The target is a type II toxin-antitoxin system RelE/ParE family toxin from Capnocytophaga.

Target sequence: MKVFWADTATYELEQTLSYWTIHNMSTTYSDKIHAEVVKAINEIKNNPDFSGRYITELRAYQKIILKGKFSLYYEIEEVDGEKIIHIIRFRSNKQKPLY

Starting nanobody, numbered sequentially along its chain: EVQLVESGGGVVQPGGSLRLSCAASGFTSSLLPMYWYRQAAGIERELIASITSGGIAGYVDSVKGRFTISRDNSENTMYLQMNSLRAEDTGLYYCAKYLDLDYDYSDSGRSDPLVWGQGTLVTVSS

Modelled complex:
Amino acid sequence: MKVFWADTATYELEQTLSYWTIHNMSTTYSDKIHAEVVKAINEIKNNPDFSGRYITELRAYQKIILKGKFSLYYEIEEVDGEKIIHIIRFRSNKQKPLY
Amino acid sequence: EVQLVESGGGVVQPGGSLRLSCAASGFTSSLLPMYWYRQAAGIERELIASITSGGIAGYVDSVKGRFTISRDNSENTMYLQMNSLRAEDTGLYYCAKYLDLDYDYSDSGRSDPLVWGQGTLVTVSS
Repeated sequence: MKVFWADTATYELEQTLSYWTIHNMSTTYSDKIHAEVVKAINEIKNNPDFSGRYITELRAYQKIILKGKFSLYYEIEEVDGEKIIHIIRFRSNKQKPLY
Repeated sequence: EVQLVESGGGVVQPGGSLRLSCAASGFTSSLLPMYWYRQAAGIERELIASITSGGIAGYVDSVKGRFTISRDNSENTMYLQMNSLRAEDTGLYYCAKYLDLDYDYSDSGRSDPLVWGQGTLVTVSS
């Protein structure tokens, strides 16, 4: 199953990793964020319809990670019976909600 | 197989300059931050600089204004320009990069999300 990252989502993840690395003068927390994102991607690949909560207003799924601190937002596209996952946003849950 | 290789270390006088390089190979994308760390004898590795794939850099206070991190994604290479070197800058300099988000940890036996190079030695002495 293919997973693609939108430019916006990639930028948001990089900014988050970079912010916490410099803020803490250490990669300890950014390593944890990265690991949780990898885990979430694998969970989505295994069961995309049930791994996240569907948000009608966004037409996208929300996968909450790291004990509620961050969310991945993704869309499911079907092409010839095959599912393709598009990661469209990565957000801190302390930010203003997308919906 | 993912790999990072540092080069450019050497012996330099205080006030001198060096440019370090870090060549990345085996990664499927140029995304995610890369880092420079250094390690003085008897001390833990310390972060000194970070750079995003879009070229946004961050520095710890001890090197800010003296060191410049840069990145050439087309060459899969990161650089550290070190100016106004001091004796306290002596140490092994390592680059690090996060594994791609689709990396299959089960194939490699790896559990650490950062790939590390072997280091390049910088010695600042008169």

Every structure and effect on binding here is a computed prediction, presumably reasonable but never measured.

## Position 98

Introduced into the starting nanobody, our first reference, p.Tyr98His produces a large predicted gain in binding. In CDR3, tyrosine lies against target Leu17, Ser30, Asp31 and His34, hydrogen bonding to Ser30 and Asp31. Histidine still touches Ser30 and His34 but bonds only to Asp31. Perhaps the smaller ring fits more comfortably, though the contacts alone don't explain the gain. This variant becomes the reference.

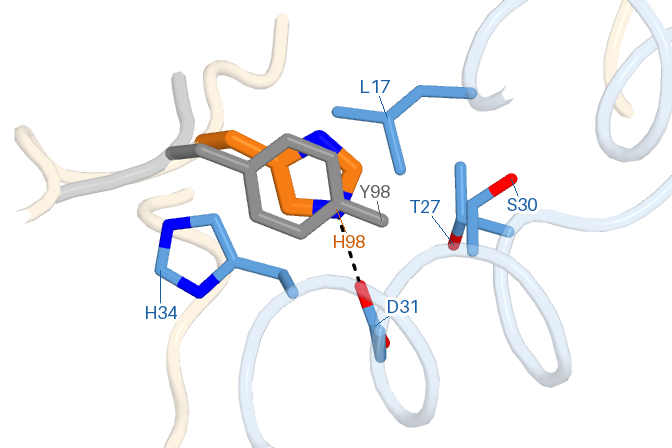
Here is p.Tyr98His, old side chain gray and new orange, with target Leu17, Ser30, Asp31 and His34 in blue. Dashes in these pictures mark polar contacts in a single prediction; the text follows the consensus of the predictions, so the two can differ.

## Positions 56 and 99

With p.Ile56Lys/p.Leu99Pro, predicted binding weakens. In CDR2, lysine trades isoleucine's contact with target Tyr11 for a hydrogen bond to Gln15. In CDR3, proline keeps the backbone bond to target His34 and rests against it, while binder Leu101 loses touch with target His34 and Val37. We can't apportion the blame, and the reference stands.

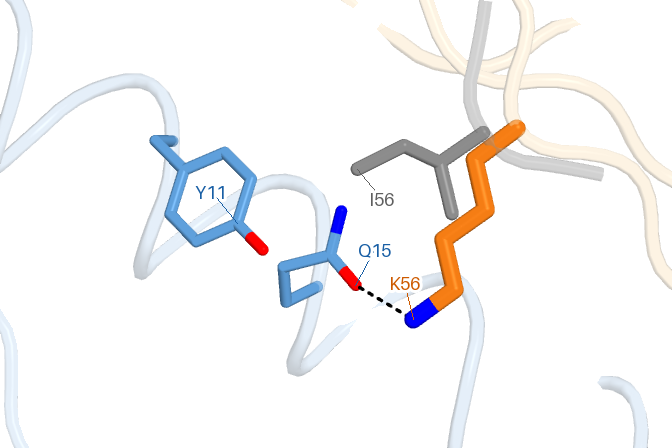
We see p.Ile56Lys with target Tyr11 and Gln15.

## Positions 35 and 98

The sequence containing p.Tyr35Ser/p.His98Tyr is predicted to bind far more loosely. The binder's Tyr35 ring, in CDR1, covers target Thr21 and Thr27, whereas serine finds no lasting partner. Binder Tyr37 also loses its hydrogen bonds to Thr27. Restoring Tyr98 undoes our earlier improvement, so both substitutions may hurt.

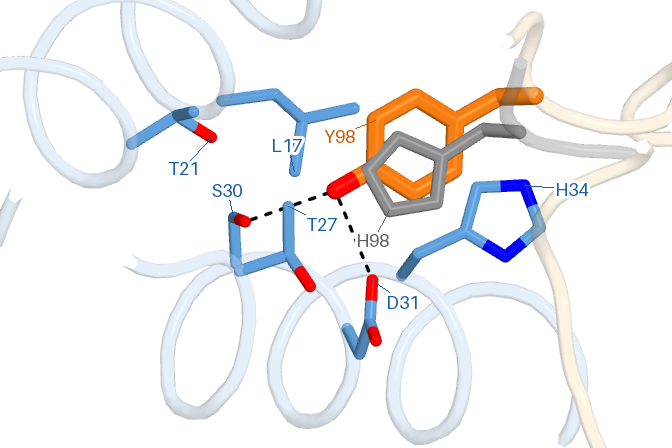
This is p.His98Tyr among target Leu17, Ser30, Asp31 and His34.

## Positions 99 and 101

Variant p.Leu99Pro/p.Leu101Val is modelled as a severely compromised binder. Proline again preserves the backbone bond to target His34. Further along CDR3, leucine reaches target Trp5, Leu13, His34 and Val37; valine gives up Leu13 and His34 and picks up Val38. It may be too short for this largely hydrophobic patch, but its effect isn't isolated.

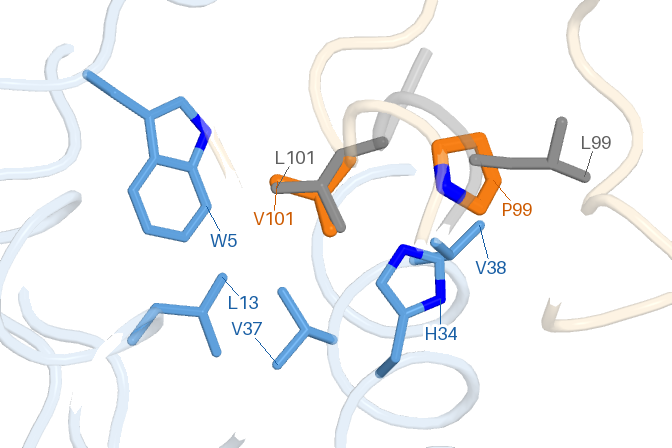
We see p.Leu99Pro/p.Leu101Val with target Trp5, Leu13, His34, Val37 and Val38.

## Positions 31 and 33

The binder bearing p.Leu31Ile/p.Pro33Ala is expected to engage the target much less tightly than the reference does. In CDR1, leucine rests on target Thr10, and proline on Glu14 and Leu17. Their replacements only graze Glu14 and, for alanine, Ser18, which suggests a looser fit against this helix.

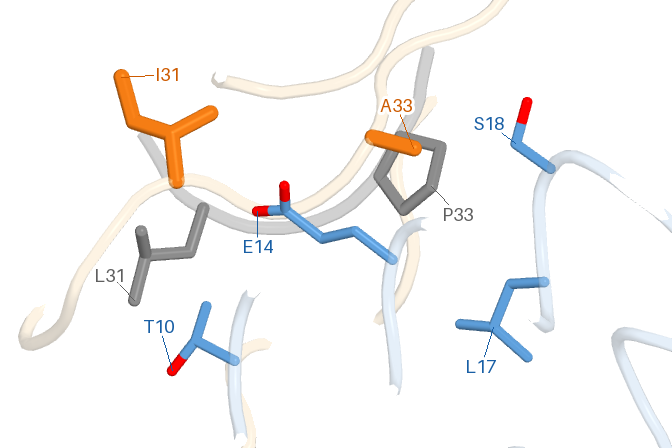
Here is p.Leu31Ile/p.Pro33Ala with target Thr10, Glu14, Leu17 and Ser18.

## Position 35

Introduced into the reference, p.Tyr35Ser produces a large predicted loss in binding. Now the substitution stands alone, and the nanobody can no longer be placed reliably on the target. We can infer that the broad ring lying across target Thr21 and Thr27 is an anchor that serine cannot replace.

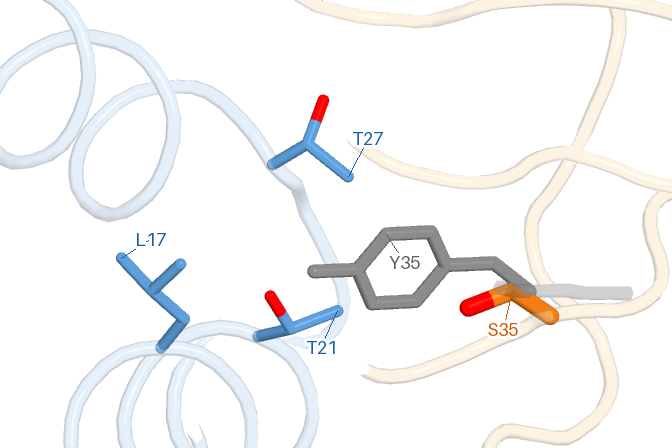
Here p.Tyr35Ser appears with target Leu17, Thr21 and Thr27.

## Position 33

With p.Pro33Tyr, computed binding weakens sharply. Tyrosine keeps target Leu17 and exchanges Glu14 for Ser18, while binder Leu32 and Tyr37 each lose a hydrogen bond. The ring may be too bulky here, nudging its neighbors out of place.

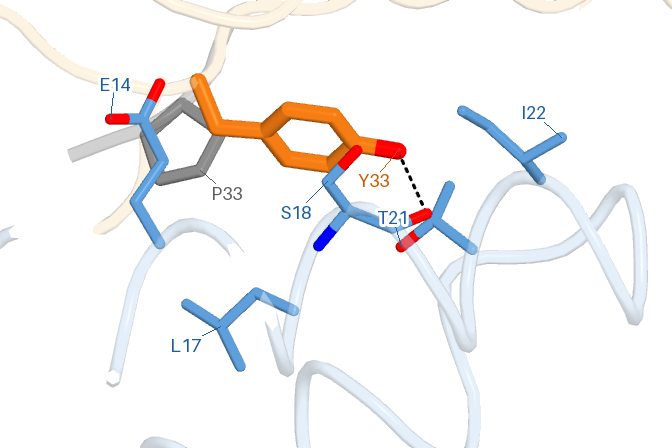
This is p.Pro33Tyr beside target Glu14, Leu17 and Ser18.

## Positions 98 and 107

The sequence containing p.His98Tyr/p.Asp107Tyr is predicted to bind much more loosely. Position 107, in CDR3, has no stable partner with either side chain. Tyr98 regains its original contacts, but binder Leu101 slips off target His34 and Val37. The reversion is the likelier cause.

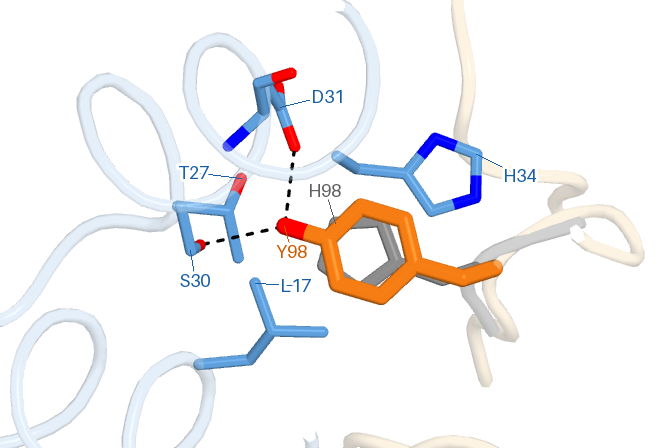
We see p.His98Tyr with target Leu17, Ser30, Asp31 and His34.

## Positions 56 and 98

Variant p.Ile56Thr/p.His98Tyr is modelled as a far poorer binder. Threonine gives up isoleucine's contact with target Tyr11. Tyrosine again bonds to target Ser30 and Asp31, yet each return to it has fared badly, so extra hydrogen bonds need not mean a better design.

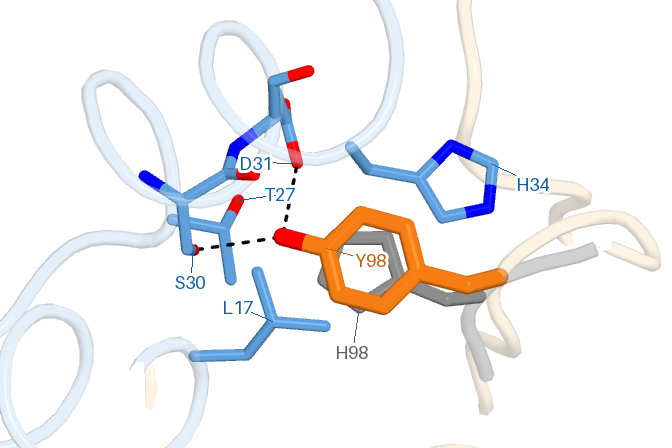
Here p.His98Tyr sits among target Leu17, Ser30, Asp31 and His34.

## Position 50

The binder bearing p.Ser50Gln is expected to engage the target about as tightly as the reference does. In CDR2, serine hydrogen bonds to target Ser18 and touches Ile22. Glutamine bonds to the Ser18 backbone and also reaches Thr21, but binder Leu47 loses Ile22. The changes may cancel, and we keep serine.

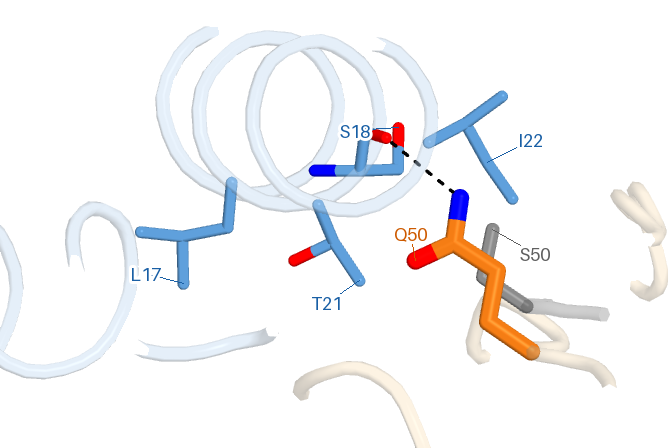
This is p.Ser50Gln with target Ser18, Thr21 and Ile22.

## Positions 33 and 109

Introduced into the reference, p.Pro33Ile/p.Gly109Asp produces a predicted gain in binding. Isoleucine lies against target Leu17 and Ser18 and, unlike proline, has a backbone NH to donate. It takes over the backbone bond to target Glu14 from binder Leu32. Position 109, in CDR3, makes no lasting contact before or after, so isoleucine is the more plausible contributor, though it isn't tested alone. Both substitutions enter the reference.

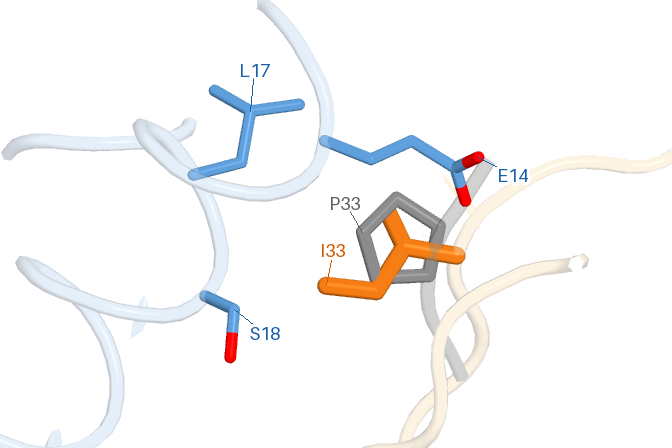
We see p.Pro33Ile with target Glu14, Leu17 and Ser18.

## Position 56

With p.Ile56Leu, predicted binding holds steady. Isoleucine now only brushes target Tyr11 and Gln15, and leucine brushes Gln15 alone. A conservative swap at the rim apparently matters little, and the reference stays.

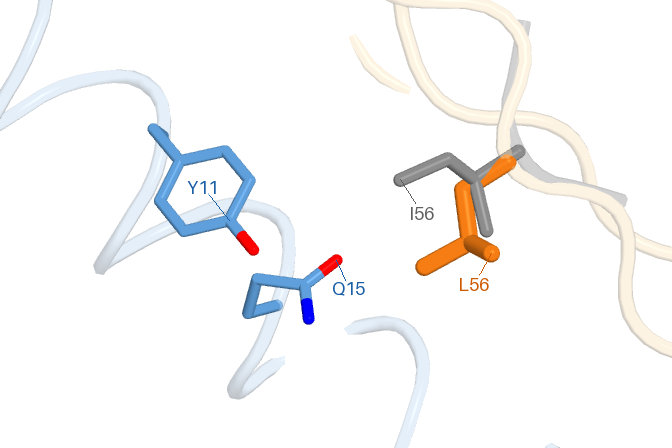
Here is p.Ile56Leu near target Tyr11 and Gln15.

## Positions 50 and 104

The sequence containing p.Ser50Ile/p.Asp104His is computed to bind far more loosely. Both positions go from glancing to fuller contact, isoleucine with target Ser18, Thr21 and Ile22, and histidine, in CDR3, with Asn42. But binder Ile33 loses its bond to target Glu14, and binder Tyr37 its bond to the Thr27 backbone. Added bulk may be displacing more valuable interactions.

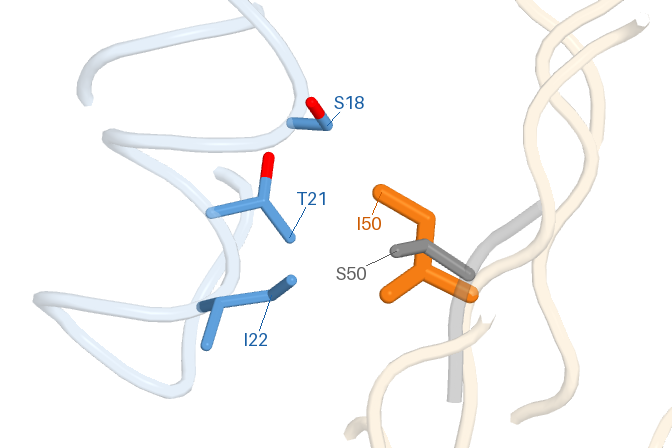
This is p.Ser50Ile beside target Ser18, Thr21 and Ile22.

## Positions 35 and 56

Variant p.Tyr35Gln/p.Ile56Ser is predicted to be a badly compromised binder. Glutamine only skims target Thr21 and Thr27, and serine loses the faint contacts at 56. The nanobody shifts on the target, and its Ile33 loses the Glu14 bond and the Leu17 contact. This again suggests that the Tyr35 ring holds the binder in position.

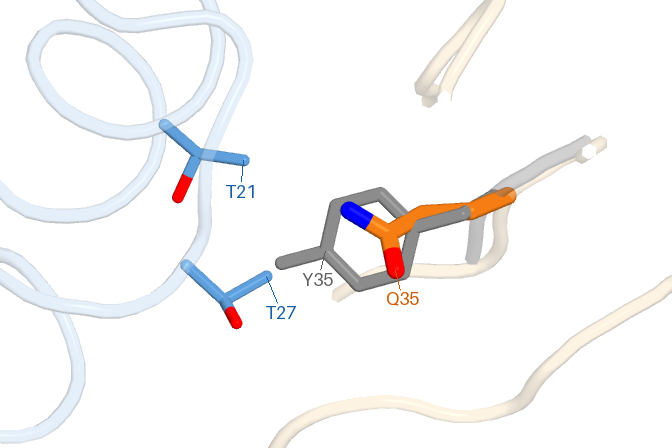
We see p.Tyr35Gln with target Thr21 and Thr27, the old binder overlaid on the new pose.

## Positions 56 and 99 again

The binder bearing p.Ile56His/p.Leu99Pro is expected to engage the target more tightly than the reference does. Histidine stays peripheral, grazing target Gln15 and Ser18. Proline adds contact with target His34, keeps the backbone bond, and may stiffen CDR3. It also appeared in two losing variants, so its companions seem to matter, and we can't credit either substitution alone. Both join the reference.

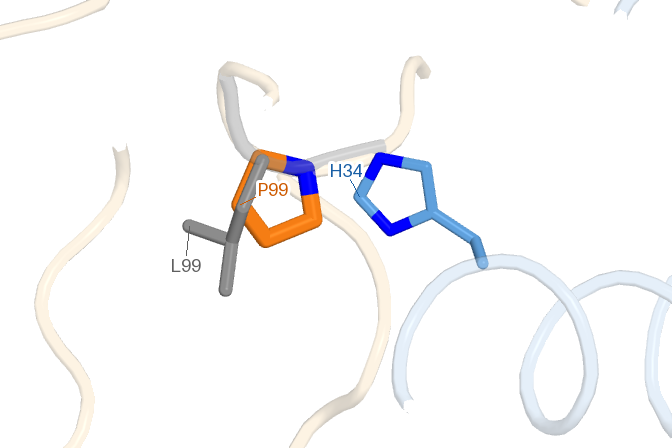
Here is p.Leu99Pro with target His34.

## Positions 52 and 53

Introduced into the reference, p.Thr52Asn/p.Ser53Glu produces a large computed loss in binding. In CDR2, asparagine keeps threonine's contact with target Glu14 and adds a bond to Gln15. Glutamate retains the backbone bond to Glu14 but replaces serine's side-chain bond with a negative charge beside that acid. Repulsion is the likely problem.

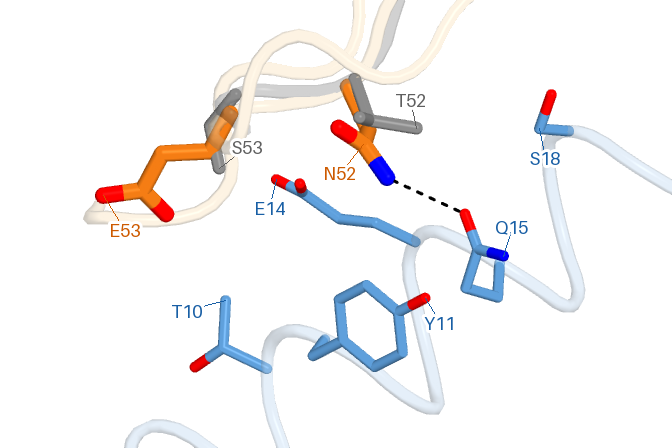
This is p.Thr52Asn/p.Ser53Glu near target Glu14 and Gln15.

## Position 33 again

With p.Ile33Asn, predicted binding weakens greatly. Asparagine hydrogen bonds to the backbone of target Glu14 but abandons isoleucine's contacts with Leu17 and Ser18. A polar amide seems a poor substitute for a hydrocarbon beside that leucine.

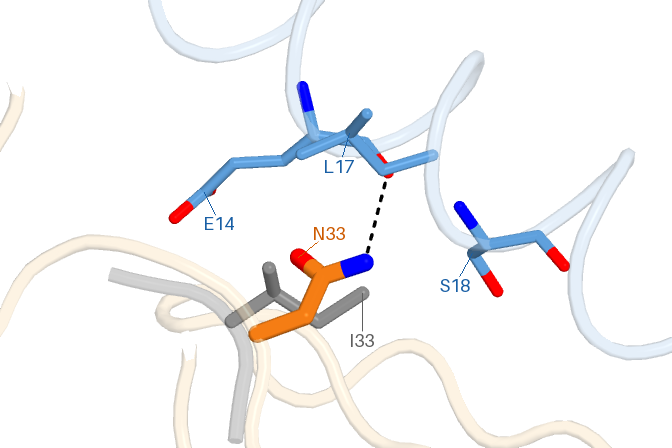
We see p.Ile33Asn with target Glu14, Leu17 and Ser18.

## Position 113

The sequence containing p.Pro113Leu is predicted to bind with essentially unchanged tightness. In CDR3, proline rests on target Asp31, which leucine scarcely reaches, while binder Leu101 trades target Leu13 for His34. The proline's contact appears dispensable, but the reference stays.

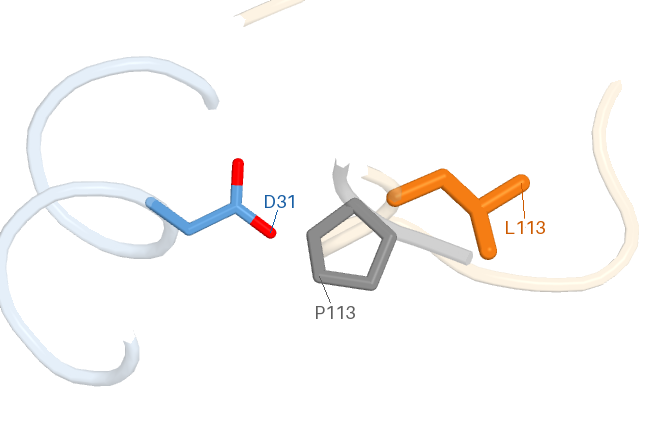
Here is p.Pro113Leu beside target Asp31.

## What this target wants

The best design carries p.Pro33Ile/p.Ile56His/p.Tyr98His/p.Leu99Pro/p.Gly109Asp. It is predicted to bind far better than the start, with a confidently modelled interface.

Final sequence: EVQLVESGGGVVQPGGSLRLSCAASGFTSSLLIMYWYRQAAGIERELIASITSGGHAGYVDSVKGRFTISRDNSENTMYLQMNSLRAEDTGLYYCAKHPDLDYDYSDSDRSDPLVWGQGTLVTVSS

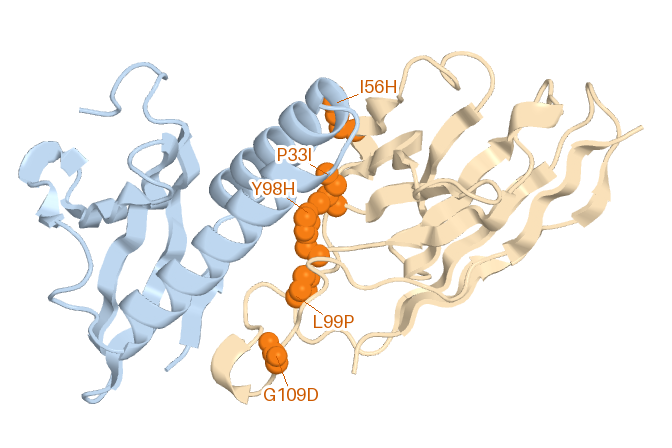
The whole complex shows the target in pale blue and the binder in pale orange, with side chains changed from the start as orange spheres.

The predictions favor a broad ring at binder position 35, across target Thr21 and Thr27, with framework Tyr37 hydrogen bonding to Thr27. At 98 they prefer histidine to tyrosine against target Asp31 and His34. Position 33 appears to want a medium hydrophobic residue that covers target Leu17 and offers its backbone to Glu14, an acid that binder Ser53 also bonds. With less certainty, they favor leucine at 101 against target Trp5 and Leu13, and proline at 99 in the right company.

They argue against small or polar replacements for the ring at 35, a bulky or polar residue at 33, and probably a negative charge at 53. New contacts, even hydrogen bonds, seem not to pay when they disturb the binder's hold on target Glu14 and Thr27.